User: The surface to be covered is a largely helical patch, with adjoining loops and a little strand, on the hydrogenase maturation nickel metallochaperone HypA from the Terrabacteria group. The binder is an antibody Fv.

Target sequence: MHELAAAQDVLKVVLETAQAQRARRVTAISLKVGRLYAIDQIESLIAALASGTIAEGARLEIEAVPGPGLAVESLEVE

Starting binder: VH: EVQLQQSGPELVKPGASVKVSCKASGYTFTYKAQYWVKQNHGESLEWIAYIQLDTGYAFYNQKFQGKATVTLDKSSSTAFMHLNSLTSEDSAVYYCARHYRGDEFWGQGTLVTVSA VL: QAVVTQESALTTSPGETVTLTCRSSTGAIDLLQSVNWVQEKPDHLFSGLIGVNFDRAPGVPARFSGSLTGDKAVLTITGAQTEDEAIYFCALTFLAYRVFGGGTKLTVL

Co-folded model of the target and the binder:
Amino acid sequence: MHELAAAQDVLKVVLETAQAQRARRVTAISLKVGRLYAIDQIESLIAALASGTIAEGARLEIEAVPGPGLAVESLEVE
Amino acid sequence: EVQLQQSGPELVKPGASVKVSCKASGYTFTYKAQYWVKQNHGESLEWIAYIQLDTGYAFYNQKFQGKATVTLDKSSSTAFMHLNSLTSEDSAVYYCARHYRGDEFWGQGTLVTVSA
Amino acid sequence: QAVVTQESALTTSPGETVTLTCRSSTGAIDLLQSVNWVQEKPDHLFSGLIGVNFDRAPGVPARFSGSLTGDKAVLTITGAQTEDEAIYFCALTFLAYRVFGGGTKLTVL
Repeated sequence: MHELAAAQDVLKVVLETAQAQRARRVTAISLKVGRLYAIDQIESLIAALASGTIAEGARLEIEAVPGPGLAVESLEVE
Repeated sequence: EVQLQQSGPELVKPGASVKVSCKASGYTFTYKAQYWVKQNHGESLEWIAYIQLDTGYAFYNQKFQGKATVTLDKSSSTAFMHLNSLTSEDSAVYYCARHYRGDEFWGQGTLVTVSA
Repeated sequence: QAVVTQESALTTSPGETVTLTCRSSTGAIDLLQSVNWVQEKPDHLFSGLIGVNFDRAPGVPARFSGSLTGDKAVLTITGAQTEDEAIYFCALTFLAYRVFGGGTKLTVL
């Protein structure tokens, strides 16, 4: 699944970045989402995949961008 | 507080299907996903599936692809797991579980017995 | 596929400290895997004990604590009590996929 694989990659980056900063929680995730992805599907998949992780319940801030890519812009952590 | 109530035990014949329900009550709106788990006779646990509670989108353990289908009725706060083409190997106790911020709440289990 | 390994059984006495371990076949356990500890008491009564960041679930006694030690996850019961006799599962969750350990049967004599 195109959106599922992308959402998994996003969450992996989020958790790896948070671990590197020794964060206890991820409170927000900022994404740039290209036109090849359904934004509502990406948002829903990330929320589900984050359940039970330190990113559970994180606020997603999504910016639609031209181009095909999907990228993590920034995180807020505690 | 949060309670997951599952449907009662099922006794079915080989080849039949069963639908297990899991109804949430109490303070549950912060949960995003639910697990389904099989407990085998030897007491080992296998994860079956994970369902997103706001969309009904589901993820399956490859071992249960084609065997299990999980769905959600948001209006009743009830999740369902459908098991098809049952054999004696499907006889087990099945659980639903949800977690939030380290809390994990389990249903009471649903015994499924497949008997000729 | 990851295999999660736990001691099959441990015996302790009231008041003693006991440690249960959880290892992954894929390497060291870290915060990328959401480590959960779940207790099964008689009559298939499952309840969460320790979640991600090793937070205790509400109502879980302070004698239960979780940690990462070396390459493994550890559940410690400091001052075991007779009601702690149960089966303890660890579960690793990564990107929605969950793998359970085989469970440790703890006997408190």

How should I read the comparisons?

Reply: All structures and binding effects here are computed, and none of these antibodies has been made or assayed. Each design is compared with the parent sequence, meaning the best so far. Binder residues are labelled heavy or light and numbered sequentially along each chain; all others belong to the target.

User: What does heavy p.His99Phe/p.Tyr100Ser/p.Arg101Tyr do?

Reply: Predicted affinity rises, and this becomes the parent sequence. The starting antibody cannot be placed reliably, whereas the new CDR-H3 settles against a target loop. Heavy Phe99 rests on Gly52, and heavy Ser100 grazes Gly52 and Glu56. Heavy Tyr101 lies against Arg25 and Ile54, with a backbone hydrogen bond to Glu56. Rings may suit the exposed backbone around a glycine, but no single replacement can take the credit.

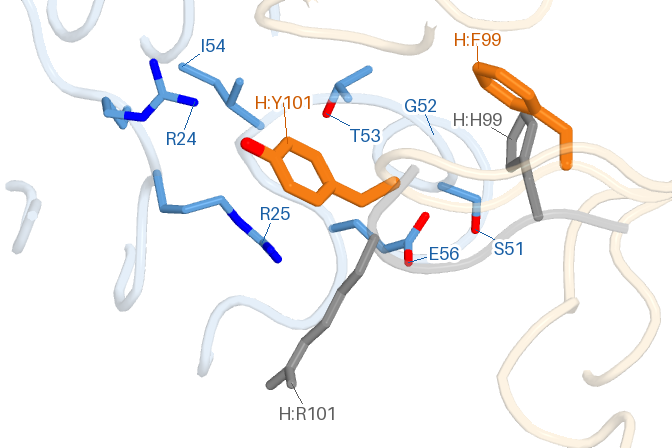
Heavy p.His99Phe/p.Arg101Tyr near Arg25, Gly52, Ile54 and Glu56, with old side chains gray, new ones orange and target residues blue. In every panel, a dashed line is a polar contact in that particular model; the text follows the consensus of the predictions, so the two can differ.

User: And heavy p.Phe29Tyr?

Reply: The modelled interaction is essentially unchanged, so the parent sequence stays. Neither ring at this CDR-H1 position keeps contact with the target, which probably leaves the added hydroxyl little to do.

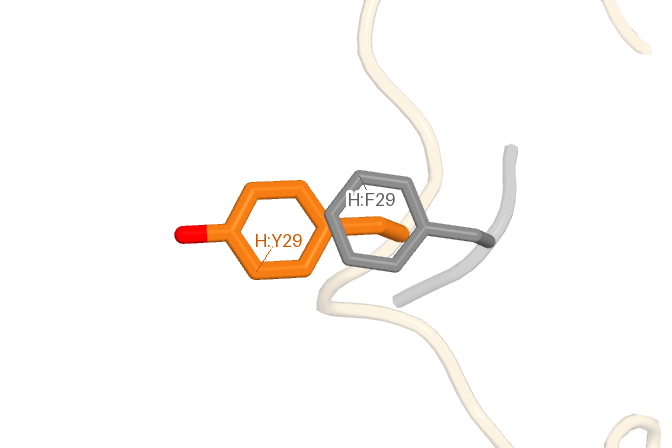
Heavy p.Phe29Tyr, with no target residue near enough to draw.

User: How does light p.Asn53Ser fare?

Reply: It underperforms in silico and is dropped. Light Asn53 in CDR-L2 leans on Arg24 and hydrogen-bonds to its backbone; with serine, the antibody's placement becomes uncertain. Serine is also polar, but may be too short to make that bond.

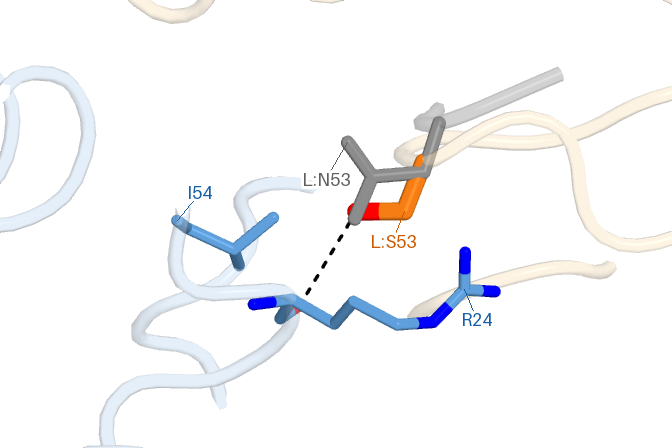
Light p.Asn53Ser beside Arg24 and Ile54.

User: What about heavy p.Tyr57Lys with light p.Leu32Ile?

Reply: Predicted affinity falls sharply, and neither is kept. In the parent sequence, heavy Tyr57 in CDR-H2 covers Ser44 and Leu45, while light Leu32 in CDR-L1 meets Leu15 and Glu16. The new design has no dependable binding position. Trading a ring for a charge, or branching closer to the backbone, could spoil these helical contacts, but the effects are not separated.

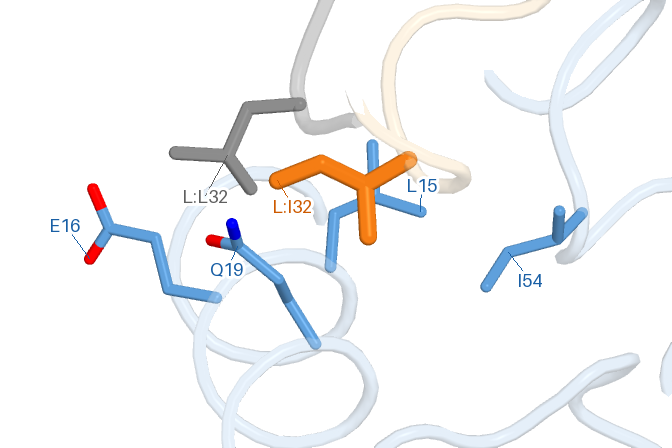
Light p.Leu32Ile among Leu15, Glu16, Gln19 and Ile54.

User: What happens with light p.Ser34Thr/p.Asp55Tyr?

Reply: The pair is strongly disfavored by the calculation and is discarded. Light Ser34 in CDR-L1 hydrogen-bonds to the Gly52 backbone, and light Asp55 in CDR-L2 forms a salt bridge with Arg24. After replacement, no convincing arrangement emerges. Tyrosine cannot supply the negative charge, and threonine's methyl may crowd the loop; either could be responsible.

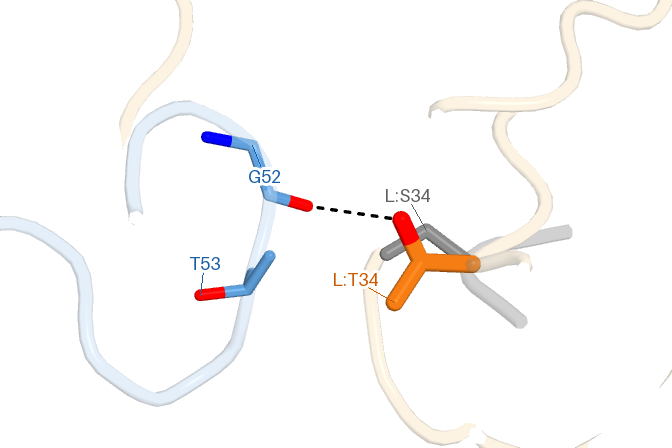
Light p.Ser34Thr next to Gly52 and Thr53.

User: And light p.Leu32Val/p.Thr93His?

Reply: This design outperforms the parent sequence in silico and takes its place. The smaller light Val32 retains the contacts with Leu15 and Glu16. In CDR-L3, light His93 just reaches Gly52, where threonine has no lasting contact. Light Leu31 also gains a backbone hydrogen bond to Gln19, hinting that CDR-L1 seats better, though either replacement could contribute.

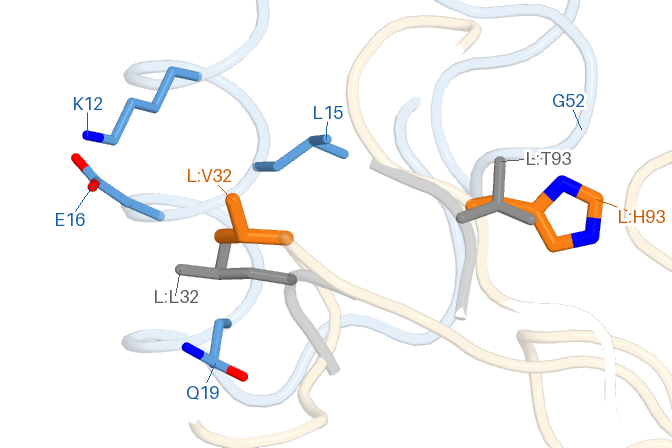
Light p.Leu32Val/p.Thr93His with Leu15, Glu16, Gln19 and Gly52.

User: What is the effect of heavy p.Gln52His?

Reply: It is predicted to strengthen binding and is carried forward. Heavy Gln52 in CDR-H2 touches Ala48; histidine spans Ala47 and Ala48 and hydrogen-bonds to Ser51. A compact polar ring seems suited to small helical side chains beside a hydroxyl. Elsewhere, heavy Tyr101 picks up Gly52 and Thr53, while heavy Lys32 leaves Glu56.

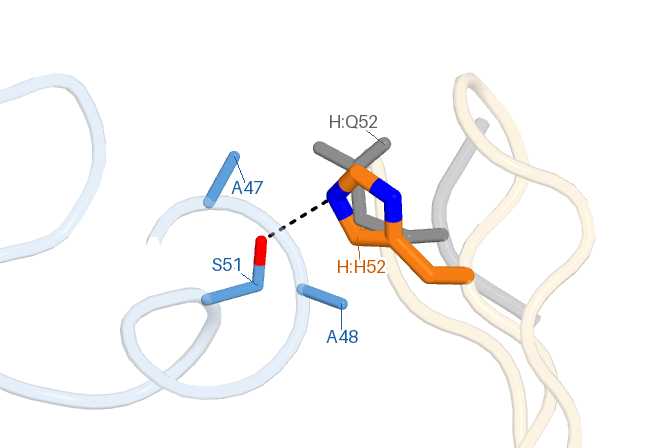
Heavy p.Gln52His facing Ala47, Ala48 and Ser51.

User: How about heavy p.Tyr57Ile with light p.His93Leu?

Reply: Predicted affinity holds about level, and the parent sequence stands. Heavy Ile57 covers Ser44, Leu45 and Ala48 as tyrosine does, and light Leu93 takes over histidine's contact with Gly52. Nonpolar bulk appears sufficient for these contacts.

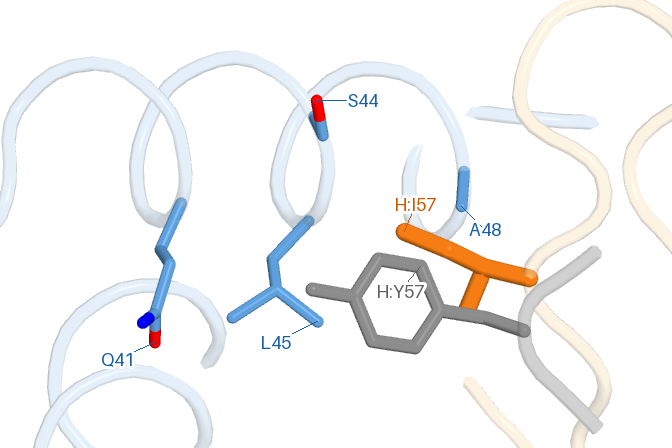
Heavy p.Tyr57Ile near Ser44, Leu45 and Ala48.

User: What comes of light p.Leu31Gly/p.His93Gln?

Reply: The calculation shows no clear preference, so neither is adopted. Light Gly31 loses leucine's packing against Gln19 but keeps the backbone hydrogen bond, which needs no side chain. Light Gln93 gives up Gly52. Heavy Tyr101 shifts from Gly52 and Thr53 to Ile54, and light Asp30 leaves Gln19, while light Asn53 bonds to the Arg24 backbone and light Leu95 meets Leu49. The gains and losses may cancel.

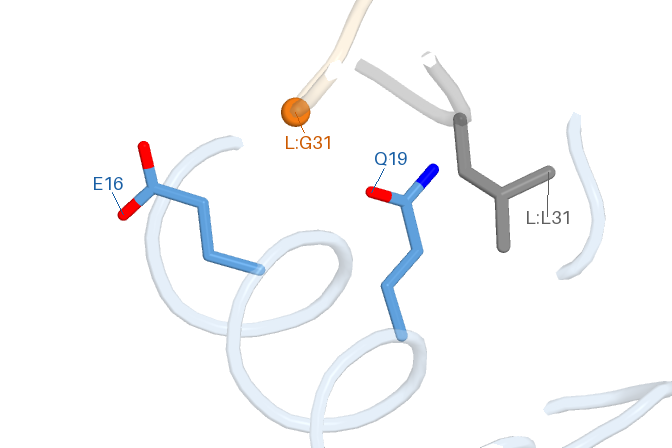
Light p.Leu31Gly near Glu16 and Gln19, with the old binder overlaid on the new pose.

User: And heavy p.Tyr50Arg with light p.Leu95Gly?

Reply: The modelled interaction gets weaker, and both are set aside. Heavy Tyr50 in CDR-H2 hydrogen-bonds to the Ala48 backbone; arginine bonds to those of Leu49 and Ser51 instead. Light Leu95 in CDR-L3 sits against Gln8 and Leu11, whereas glycine only skims Gln8. Light Ser34 and light Val52 gain contact with Thr53, but heavy His52 loses its Ser51 bond and heavy Tyr101 loses Gly52 and Thr53. Lost hydrophobic cover is a plausible cost, although the arginine may matter too.

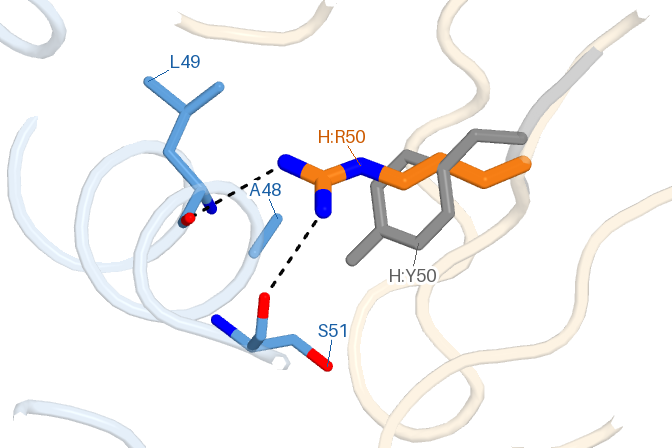
Heavy p.Tyr50Arg beside Ala48, Leu49 and Ser51.

User: What does heavy p.Lys32Ser do?

Reply: It is favored by the calculation and joins the parent sequence. Lysine at this CDR-H1 position hardly reaches Ser51, whereas serine hydrogen-bonds to Ser51 and Glu56 and nestles against the latter. A short hydroxyl apparently fits better than a long positive side chain, even beside an acid. Heavy His52 loses its Ser51 bond, but heavy Phe99 now touches Ser51, light Asp30 bonds to Gln19, and light Leu31 meets Ile54.

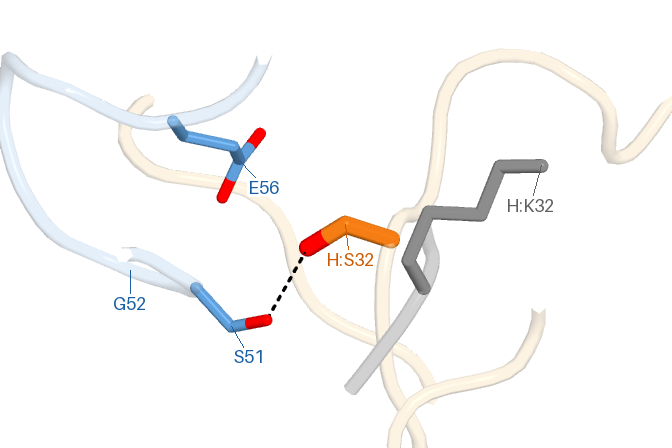
Heavy p.Lys32Ser with Ser51, Gly52 and Glu56.

User: How does heavy p.Tyr57Ile with light p.Leu31Gly/p.Ala96Ile compare?

Reply: It performs about equally in silico and is not retained. Heavy Ile57 adds Ala48 to Ser44 and Leu45, and light Ile96 in CDR-L3 firms up alanine's faint contacts with Gln8 and Leu49. Light Gly31, however, loses Ile54 and the backbone bond to Gln19. Heavy Phe59 gains Leu4 and light His93 gains Gly52, while heavy Tyr101 leaves Gly52, heavy Ser32 loses its Ser51 bond and light Asp30 its Gln19 bond. Extra packing may offset the lost hydrogen bonds.

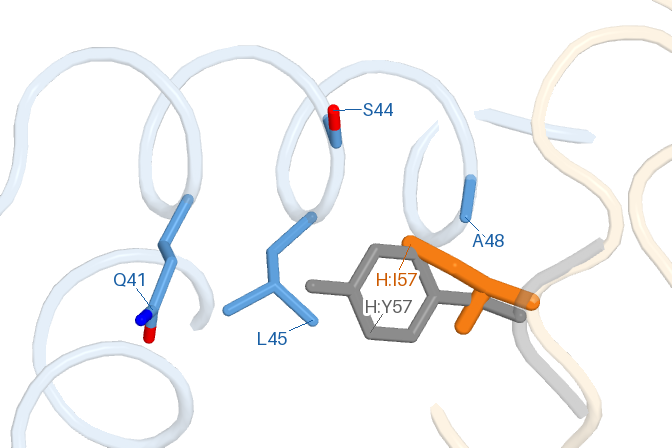
Heavy p.Tyr57Ile alongside Gln41, Ser44, Leu45 and Ala48.

User: What about heavy p.Phe29Tyr with light p.Phe94Tyr?

Reply: The modelled interaction gets stronger, and both enter the parent sequence. Heavy Tyr29 stays off the target, while light Tyr94 in CDR-L3 makes a glancing contact with Lys12 that phenylalanine lacks. The heavy replacement's neutral result on an earlier parent sequence points tentatively to the light one, but so faint a contact does not explain the gain.

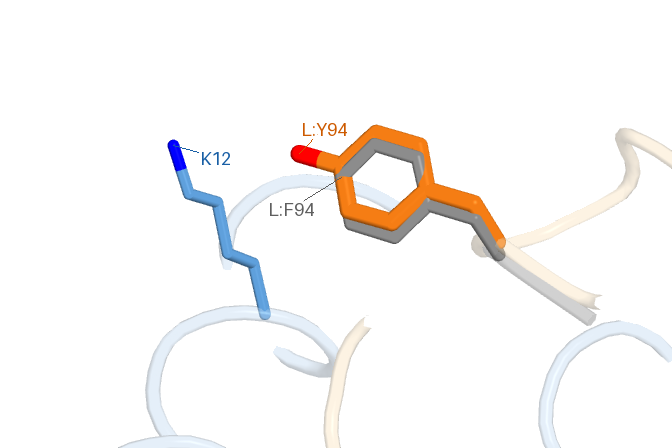
Light p.Phe94Tyr near Lys12.

User: And heavy p.Ala33Asp?

Reply: It is predicted to weaken binding, so alanine stays. Heavy Ala33 in CDR-H1 only brushes Ser51, and aspartate hydrogen-bonds to it. Heavy Tyr57 gains Ala48 and heavy Tyr101 bonds to Arg25, but heavy Phe99 loses Ser51. Partly burying a charge may cost more than the new bonds return.

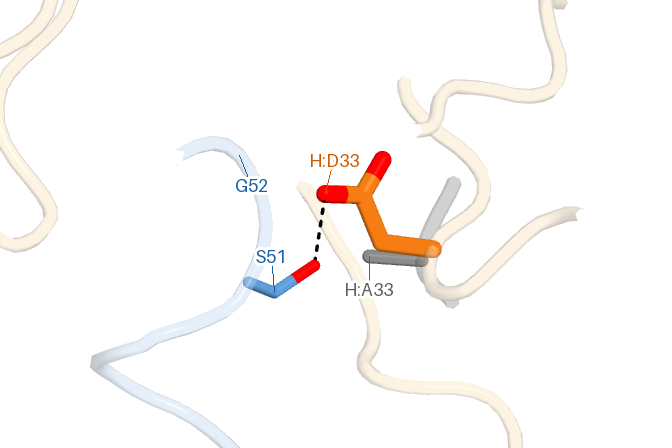
Heavy p.Ala33Asp beside Ser51 and Gly52.

User: What happens with light p.Asp30Thr?

Reply: Predicted affinity falls, and the replacement is left out. Light Asp30 in CDR-L1 lies against Gln19 and hydrogen-bonds to it, while threonine scarcely makes contact. Light Leu95 also loses Lys12. The carboxylate probably reaches the glutamine amide more readily than threonine's hydroxyl can.

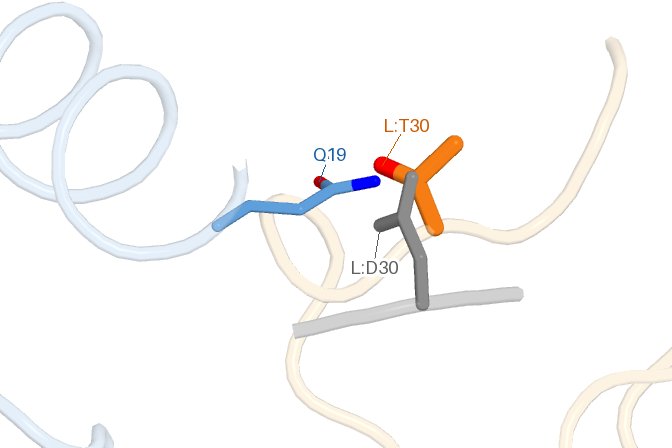
Light p.Asp30Thr next to Gln19.

User: How does heavy p.Ser32Ile/p.Tyr101Lys fare?

Reply: This design underperforms in silico, leaving the parent sequence in place. Heavy Ile32 still touches Glu56 but cannot make serine's hydrogen bonds. Heavy Lys101 keeps the backbone bond to Glu56 yet loses the ring's packing across Arg25, Gly52, Thr53 and Glu56. Heavy Phe99 leaves Ser51, though heavy Tyr57 gains Ala48. The missing hydroxyl, the missing ring or both could account for the result.

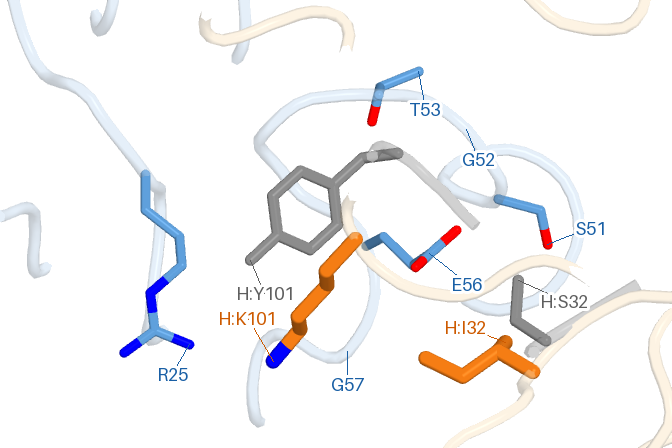
Heavy p.Ser32Ile/p.Tyr101Lys among Arg25, Ser51, Gly52, Thr53 and Glu56.

User: And heavy p.Phe59Glu?

Reply: The modelled interaction gets much weaker, so phenylalanine stays. Heavy Phe59 in CDR-H2 covers Ala48 and Leu49, whereas glutamate merely grazes Leu4. Heavy Tyr57 also trades Ser44 for Ala48. A carboxylate is probably a poor partner for this nonpolar helical surface.

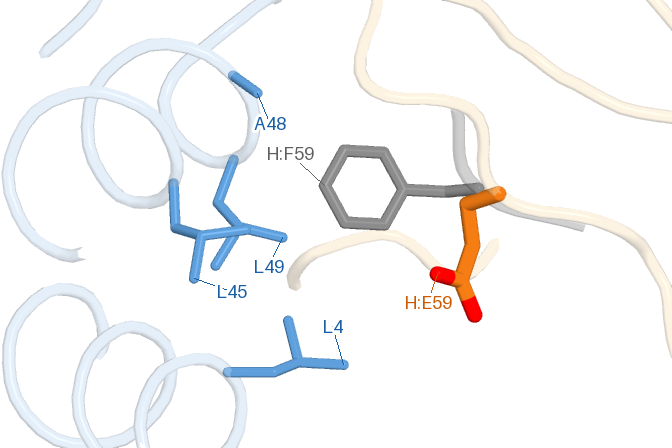
Heavy p.Phe59Glu near Leu4, Leu45, Ala48 and Leu49.

User: Which design comes out best overall?

Reply: It is the one combining heavy p.Phe29Tyr/p.Lys32Ser/p.Gln52His/p.His99Phe/p.Tyr100Ser/p.Arg101Tyr with light p.Leu32Val/p.Thr93His/p.Phe94Tyr. It far outperforms the starting antibody in silico, and its interface is predicted with confidence.

Its sequence: VH: EVQLQQSGPELVKPGASVKVSCKASGYTYTYSAQYWVKQNHGESLEWIAYIHLDTGYAFYNQKFQGKATVTLDKSSSTAFMHLNSLTSEDSAVYYCARFSYGDEFWGQGTLVTVSA VL: QAVVTQESALTTSPGETVTLTCRSSTGAIDLVQSVNWVQEKPDHLFSGLIGVNFDRAPGVPARFSGSLTGDKAVLTITGAQTEDEAIYFCALHYLAYRVFGGGTKLTVL

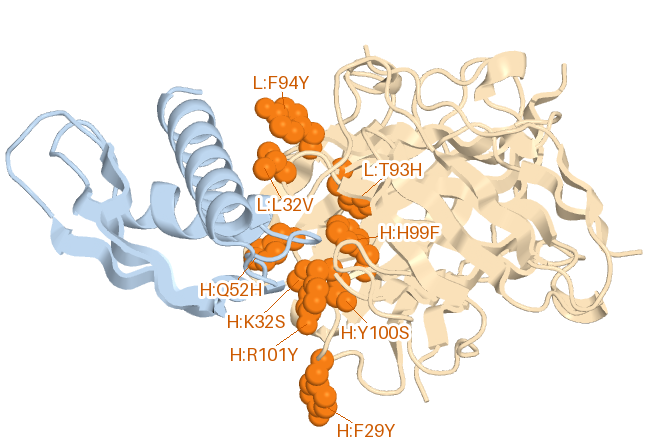
The whole final complex, with the target pale blue, the binder pale orange and side chains that differ from the start as orange spheres.

User: What does this target want from a binder?

Reply: Along the target loop from Ser51 to Glu56, the predictions favor rings and well-placed hydrogen bonds. Heavy Phe99 and heavy Tyr101 supply the rings, the small heavy Ser32 bonds to Ser51 and Glu56, light Arg98 bonds to the Ser51 backbone, and light Val52 meets Thr53.

From Ser44 to Leu49, they favor uncharged cover: heavy His52, heavy Thr55, heavy Tyr57 and especially heavy Phe59, with heavy Tyr50 bonding to the Ala48 backbone. Isoleucine appears tolerable at heavy position 57. From Gln8 to Gln19, they favor aliphatic contacts from light Leu95 and light Val32, with light Asp30 and the backbone of light Leu31 bonding to Gln19.

The calculations argue against acids at heavy positions 33 and 59, threonine at light position 30 and, on an early parent sequence, serine at light position 53. Paired replacements suggest, less certainly, avoiding lysine at heavy positions 57 and 101 and preserving light Ser34, light Asp55 and light Leu95. An added hydrogen bond alone does not ensure higher predicted affinity, particularly when it brings a charge into the interface.